The surface covered by this antibody Fv was a mostly helical patch on an RNA-binding protein from Cytophagales, where hydrophobic side chains lay among charged ones. Every structure and binding outcome here came from computational prediction, and nothing was measured.

Target: MLKSFNIEQKFNETNLINSWERVMGLAIAKRTTKIYIKDKKLYVHLSSAPLRHELNMSKNKILVLLAKEFGQPIVNEVILL

Starting Fv: VH: QVQLVQSGAEVKKPGASVKVSCKASGYLFSVSEVHWVRQAPGQRPEWMGWIDILYNETKYSQKFQDRVNLTRDTSASTVFMELINLRFEDTAIYYCIRDANGDPWGQGTLVTVSS VL: EIVLTQSPLSLPVTLGQPASISCRSSQDLLDSNGNTLFNWFQQRPGQSPRRLIYKASLRDSGVPDRFSGSGSGTDFTLRISRVEAEDIGVYYCMQYYDLPTTFGQGTRLEIK

Antibody residues are marked VH or VL and numbered sequentially along each chain, so the numbers may differ from standard antibody schemes. Each mutant was built on and compared with the baseline, meaning the best design up to that point.

## VH V31E and R98Y

Given VH V31E and R98Y, the model expected greatly diminished binding. VH V31, in CDR-H1, had rested against target I28, L51, E54 and L55. VH R98, in CDR-H3, had hydrogen-bonded to the backbone of target R22 and V23.

The mutant could not be placed reliably, so its contacts were unknown. Glutamate may have brought a charge into a largely greasy site beside an acidic residue, and tyrosine lacks arginine's several hydrogen-bond donors. Either could have caused the loss.

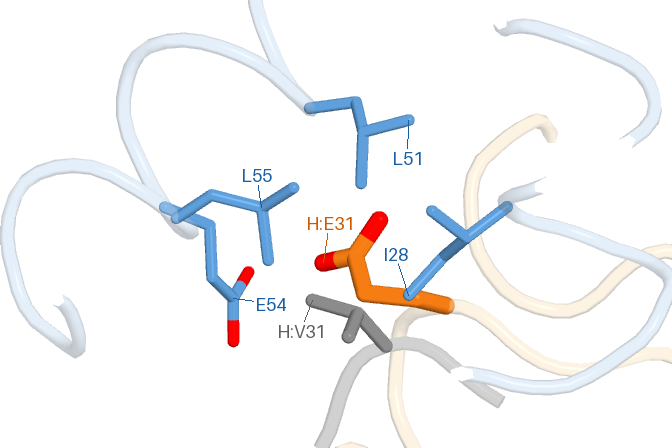
VH V31E beside target I28, L51, E54 and L55, with the old side chain gray, the new one orange and target residues blue. Only one of the repeated predictions is pictured each time, with dashes for its possible hydrogen bonds; only those that persist from model to model count as bonds in the text.

## VH L28D and Y55H

Once VH L28D and Y55H were in the sequence, predicted affinity was lower. VH L28 had nestled among target M24, S58, K61 and I62, while VH Y55, in CDR-H2, had lain against target P50 and hydrogen-bonded to S48.

No trustworthy pose emerged. Aspartate seemed a poor substitute for leucine beside methionine and isoleucine, and histidine has a shorter reach than tyrosine, but the two effects could not be separated.

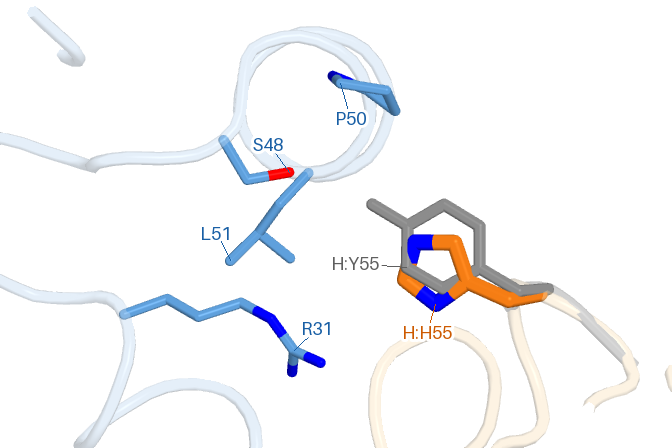
VH Y55H laid onto the earlier design's pose, with target R31, S48, P50 and L51.

## VH V31M and D99M, VL Y96F

Taken together, VH V31M, VH D99M and VL Y96F appeared to disfavor predicted binding strongly. The valine had filled the site by target I28 and L51. VH D99 had touched target G25 and L26 and hydrogen-bonded to the L26 backbone, and VL Y96, in CDR-L3, had also leaned on L26.

The binding mode was again uncertain. Methionine kept VH 31 nonpolar but may have been too long for the space, although the other replacements could also have been responsible.

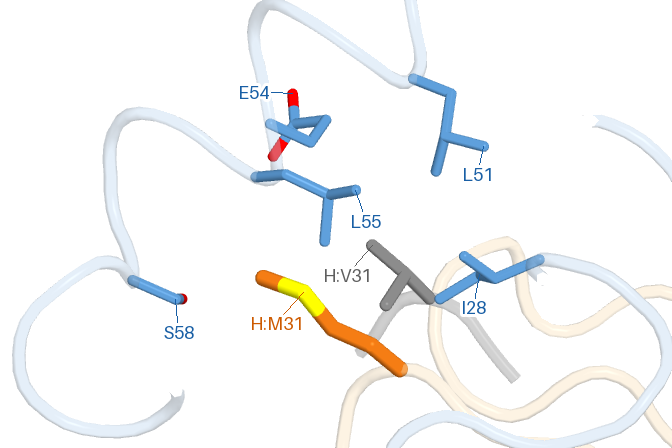
VH V31M with target I28, L51, E54, L55 and S58.

## VL Y96Q

When VL Y96Q was modelled, it came out behind the baseline. The tyrosine had covered target L26, whereas glutamine only grazed it. VL K55 picked up a hydrogen bond to target N18, which did not make up the difference. Since this was a lone replacement, it suggested that target L26 was better served by a broad aromatic face than by a flexible polar chain.

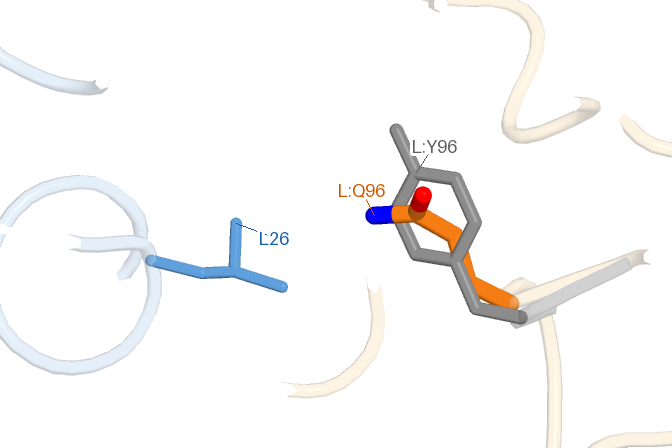
VL Y96Q next to target L26.

## VH L28I

Given VH L28I, the model expected improved binding, and this mutant became the baseline. Isoleucine kept leucine's contacts with target M24, K61 and I62, and exchanged S58 for L55 and L65. The hydrogen bond from VL K55 to target N18 also appeared.

Leucine and isoleucine are the same size but branch at different carbons. The earlier branch probably presented the side chain better to this hydrophobic cluster.

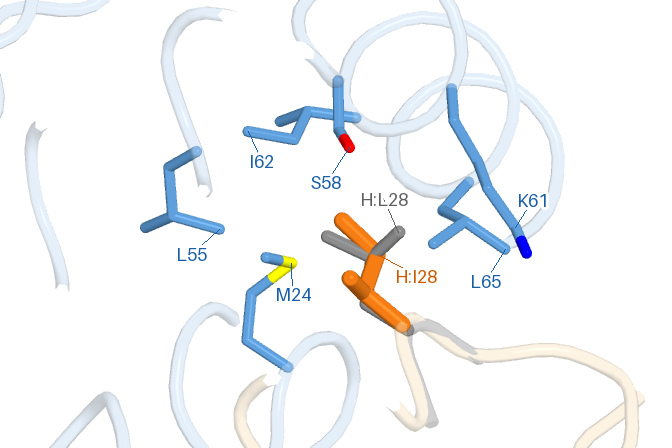
VH L28I among target M24, L55, S58, K61, I62 and L65.

## VH V31A, Y55E and E57K

With VH V31A, Y55E and E57K in the sequence, predicted affinity was higher, and all three were carried forward. Alanine at VH 31 retained target I28 but gave up L51 and E54. Glutamate at VH 55 lost the tyrosine's hold on target S48 and P50, and VH 57 had no lasting contact with either side chain. VL K55 lost its bond to target N18.

The contacts did not explain the gain. Alanine may have relieved crowding, but no replacement could be credited individually.

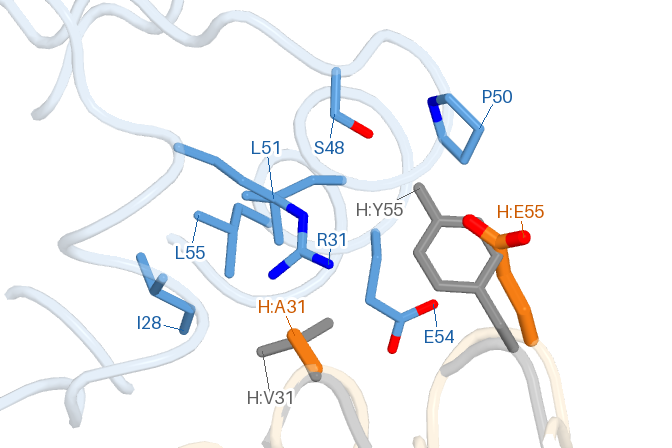
VH V31A and Y55E with target I28, R31, S48, P50, L51, E54 and L55.

## VH G26E, D99E and N101Y

As a set, VH G26E, D99E and N101Y appeared to disfavor binding in the model. VH G26 had only brushed target L65, and its replacement formed a salt bridge with target K68. VH E99 reproduced the aspartate's contacts along target G25, L26 and A27. VH Y101 kept the asparagine's contact with target L26 and added packing and a hydrogen bond at E21.

The interface looked richer, so the contacts gave no reason for the decline. Losing a flexible glycine or crowding CDR-H3 might have carried a cost.

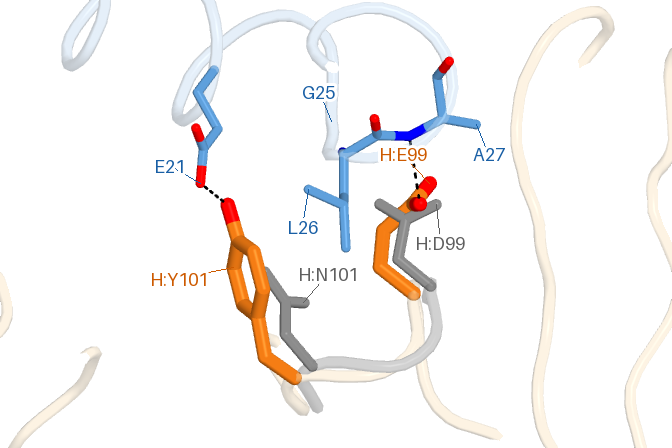
VH D99E and N101Y with target E21, G25, L26 and A27.

## VH A31S

Modelled alone, VH A31S finished behind the baseline. Both side chains sat against target I28, so the contact itself was unchanged. The likely cost was putting a hydroxyl in nonpolar surroundings without a new hydrogen bond to the target. Along with the glutamate and methionine mutants, this pointed to a site suited to something both small and nonpolar.

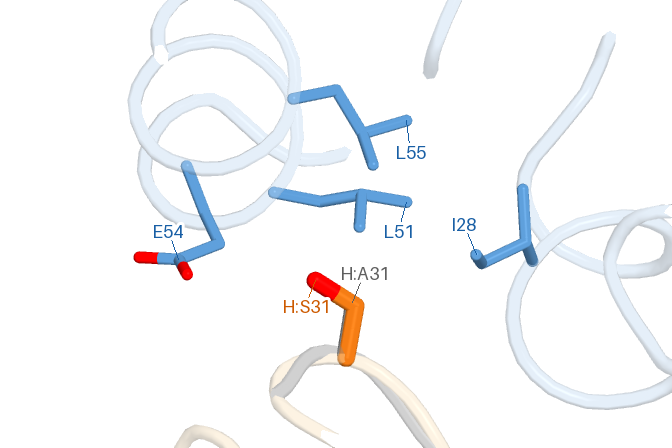
VH A31S with target I28, L51, E54 and L55.

## VH E55Y

Given VH E55Y, the model expected essentially unaltered binding, and the baseline kept its glutamate. That glutamate had no persistent partner, while the restored tyrosine lay against target R31 and P50 and hydrogen-bonded to S48. These contacts apparently added little net benefit. The result also suggested that the earlier three-replacement gain owed more to VH A31, K57 or both than to removing the tyrosine.

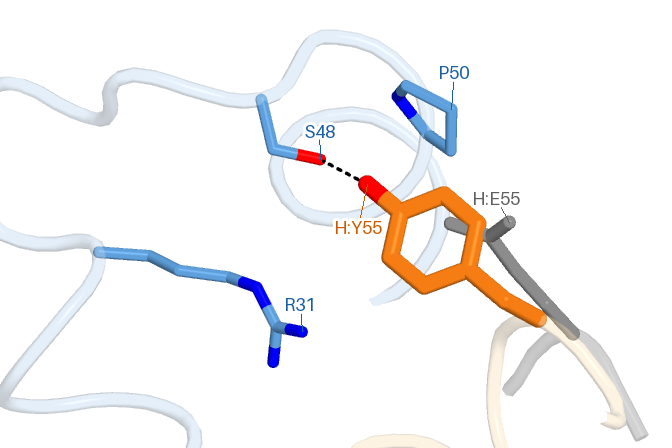
VH E55Y with target R31, S48 and P50.

## VH S30R and E55Y, VL Y54F

Once VH S30R, VH E55Y and VL Y54F were in place, predicted affinity rose, giving a new baseline. Arginine at VH 30 turned serine's hydrogen bond with target E54 into a salt bridge, and VH Y55 regained target S48 and P50. At VL 54, a framework position, tyrosine had skimmed target N18 and R22, whereas phenylalanine settled against R22.

Elsewhere, VH I28 traded target L65 for L55, VH D99 gained packing on target A27, and VL L58 reached target N18. VH Y27 lost its backbone bond to target K61, and VH L54 left target E54. With so much moving, the gain belonged to the combination.

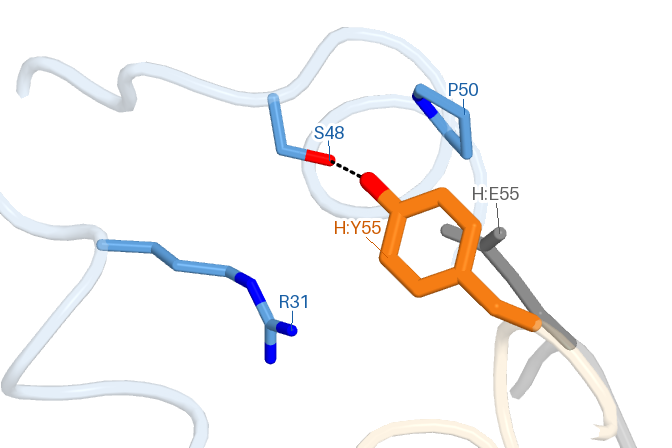
VH E55Y with target R31, S48 and P50.

## VH Y55D, VL F54Y

Together, VH Y55D and VL F54Y appeared to disfavor predicted binding. Aspartate abandoned target S48 and P50, and the tyrosine at VL 54 made only glancing contact with target N18 and R22. VH Y27 and I28 recovered their lost contacts, but a hydrogen bond from VL S61 to target E69 disappeared.

Because an acidic residue had been tolerated at VH 55 before, the returning hydroxyl at VL 54 was a reasonable suspect, though it was not isolated.

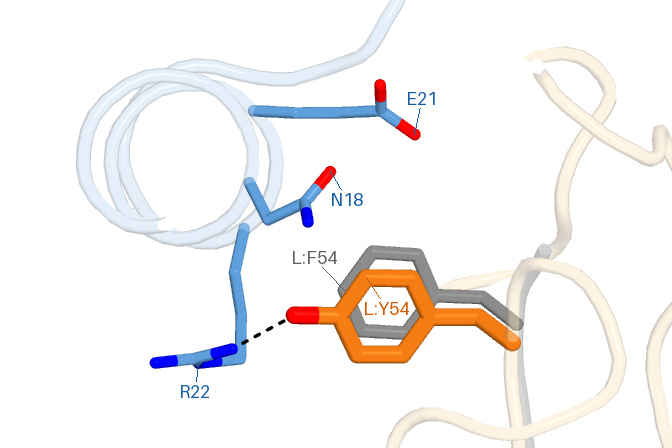
VL F54Y with target N18, E21 and R22.

## VH I28L and D99G, VL F38L

When VH I28L, VH D99G and VL F38L were modelled, the mutant came out about level with the baseline and was not kept. Isoleucine had touched target L55, S58, K61 and I62, while leucine reached only M24 and S58. Glycine surrendered the aspartate's packing and backbone hydrogen bonds along target G25 to A27, and VH R98 now lay against G25. VL 38 stayed clear of the target in both forms.

Since isoleucine had beaten leucine before, another replacement may have offset a loss at VH 28.

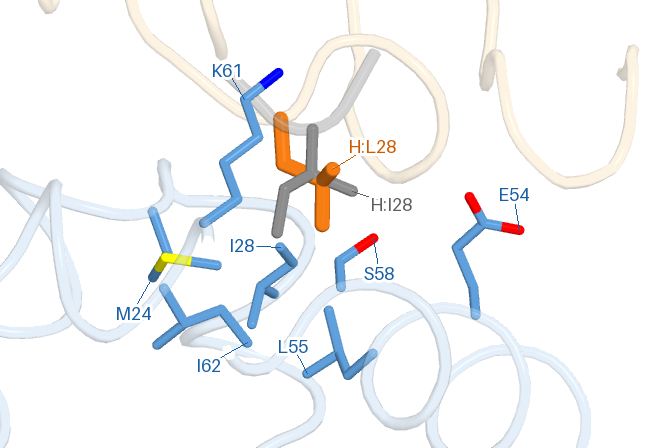
VH I28L with target M24, I28, E54, L55, S58, K61 and I62.

## VH D99G, VL L58N

Given VH D99G and VL L58N, the model expected improved binding, and both entered the baseline. Glycine kept only a faint contact with target L26, and asparagine at VL 58, in CDR-L2, loosened the leucine's contact with target N18. VH R98 again settled against target G25, VH L54 regained target E54, and VH I28 shifted from target L55 to L65.

Removing the aspartate may have let the neighboring arginine approach more closely, or avoided the cost of burying a carboxylate. Its backbone hydrogen bonds were dispensable here, though neither replacement was tried alone.

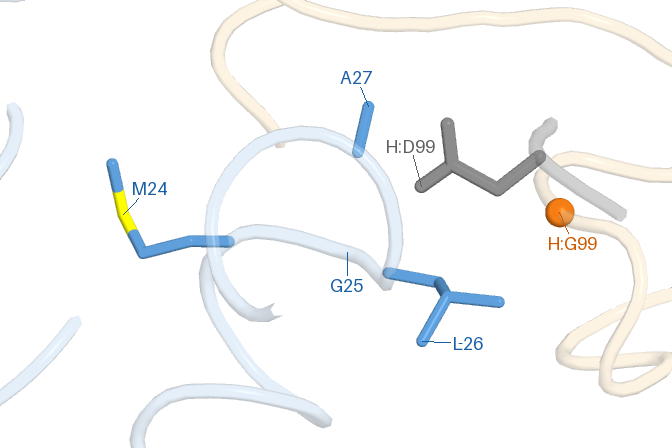
VH D99G with target M24, G25, L26 and A27.

## VH E33L, R98M and D103N

With VH E33L, R98M and D103N in the sequence, predicted affinity was much lower, and the pose shifted. Leucine at VH 33 still touched target A27 but could not replace the salt bridge to K30. Methionine lost the arginine's contacts with target R22, V23 and G25, and VH N103 lost the aspartate's slight contact with target E21 and R22.

VH N101 also let go of target E21 and L26, bonding to the R22 backbone instead. The polar anchors had probably helped hold the Fv in register.

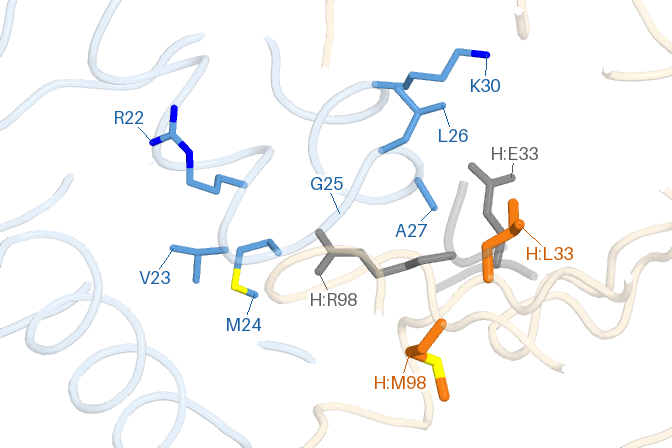
VH R98M and E33L with target R22, V23, M24, G25, L26, A27 and K30.

## VH N101S

Taken on its own, VH N101S appeared to disfavor predicted binding strongly. Asparagine had hydrogen-bonded to target E21 while resting on L26, and serine scarcely reached either. A new bond from VL N58 to target N18 did not compensate.

Serine was probably too short to do both jobs. Tyrosine had reached both residues earlier, but in a mutant that fell behind, so reach alone might not have been enough.

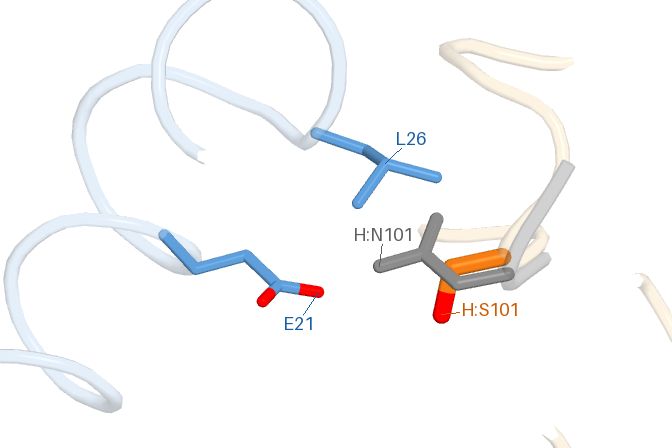
VH N101S with target E21 and L26.

## VH R30S

When VH R30S was modelled, it came out roughly level with the baseline, and the arginine stayed. Serine still touched target E54, with a hydrogen bond in place of the salt bridge, and VH I28 gained target I62. Either polar partner seemed adequate for E54, so the arginine was unlikely to have driven the earlier gain by itself.

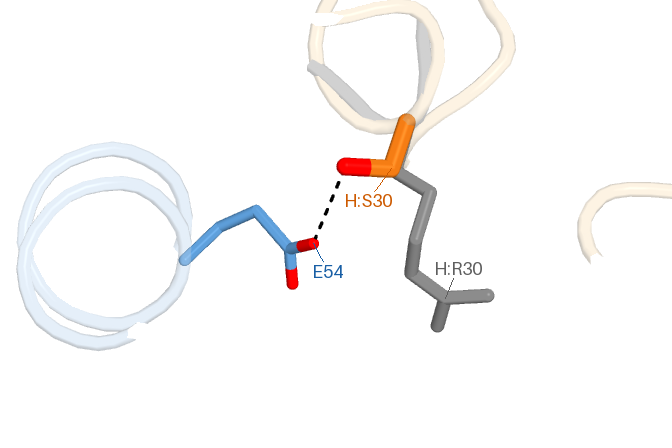
VH R30S beside target E54.

## VH D103Y, VL F54H

Given VH D103Y and VL F54H, the model expected sharply diminished binding. Tyrosine leaned on target R22, which the aspartate had only brushed. Histidine lost the contact that VL F54 made with target N18 in this baseline, and VL K55 lost its hydrogen bond to the same residue.

Removing a negative charge near target R22 could have hurt, as could making the VL ring smaller and more polar.

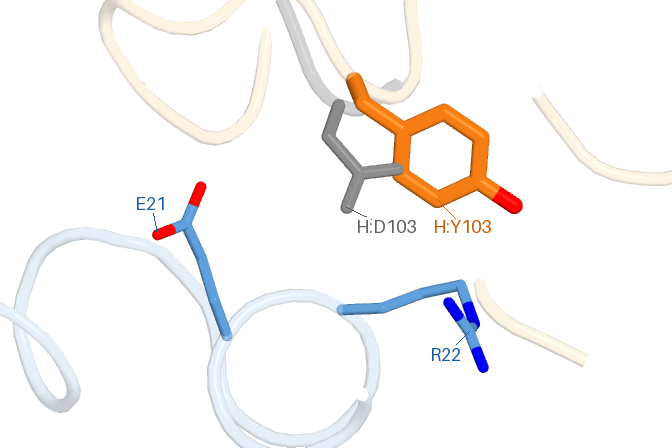
VH D103Y with target E21 and R22.

## VH E33L and R98F, VL F54Q

Once VH E33L, VH R98F and VL F54Q were introduced, predicted affinity was far lower. The original side chains had supplied the salt bridge to target K30, the backbone bonds to target R22 and V23, and the contact with target N18. The mutant had no dependable pose. Phenylalanine could not donate the arginine's hydrogen bonds, but that was only one of several plausible losses.

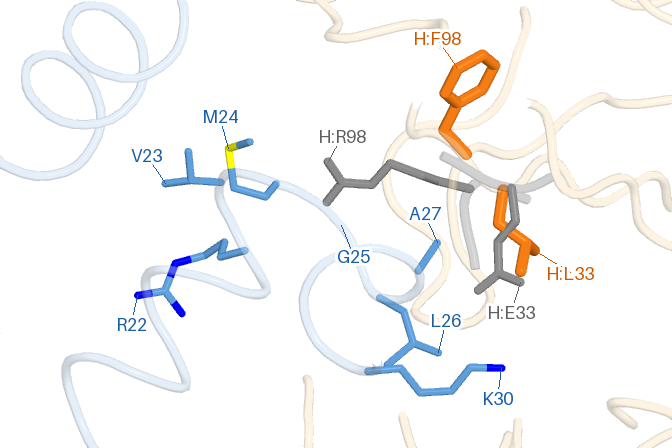
VH R98F and E33L with target R22, V23, M24, G25, L26, A27 and K30.

## The best design and the target's preferences

The best design was the baseline reached with VH D99G and VL L58N. It differed from the start by VH L28I, S30R, V31A, E57K and D99G, plus VL Y54F and L58N. Its predicted binding was far better than the starting design's, and its interface was modelled with confidence.

Final Fv: VH: QVQLVQSGAEVKKPGASVKVSCKASGYIFRASEVHWVRQAPGQRPEWMGWIDILYNKTKYSQKFQDRVNLTRDTSASTVFMELINLRFEDTAIYYCIRGANGDPWGQGTLVTVSS VL: EIVLTQSPLSLPVTLGQPASISCRSSQDLLDSNGNTLFNWFQQRPGQSPRRLIFKASNRDSGVPDRFSGSGSGTDFTLRISRVEAEDIGVYYCMQYYDLPTTFGQGTRLEIK

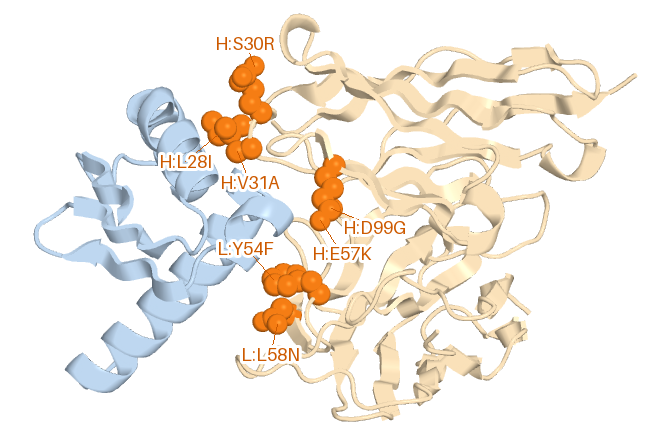
The whole final complex, with the target pale blue, the binder pale orange and side chains that differ from the start as orange spheres.

The predictions favored closely fitted nonpolar side chains: isoleucine at VH 28 against target M24, K61 and L65, a small one such as alanine at VH 31 against target I28, and tyrosine at VL 96 over target L26. Phenylalanine at VL 54 also looked preferable, on evidence from combined replacements only.

Among polar residues, the clearest case was for VH N101, linking target E21 and L26. Every mutant that replaced VH R98, E33 or D103 was predicted to be far worse, though none of these was changed alone. The final interface also kept salt bridges from VH D52 to target R31 and from VL K55 to target E21, neither of them probed. VH 30 accepted serine or arginine, VH 55 accepted tyrosine or glutamate, and VH 99 needed no side chain.

The predictions argued against polar or long side chains at VH 31, shortening VH N101, giving up the ring at VL 96, and swapping the charged anchors for hydrophobic residues. They also gave no reason to add contacts for their own sake, since some of the gains came with less contact at the replaced positions.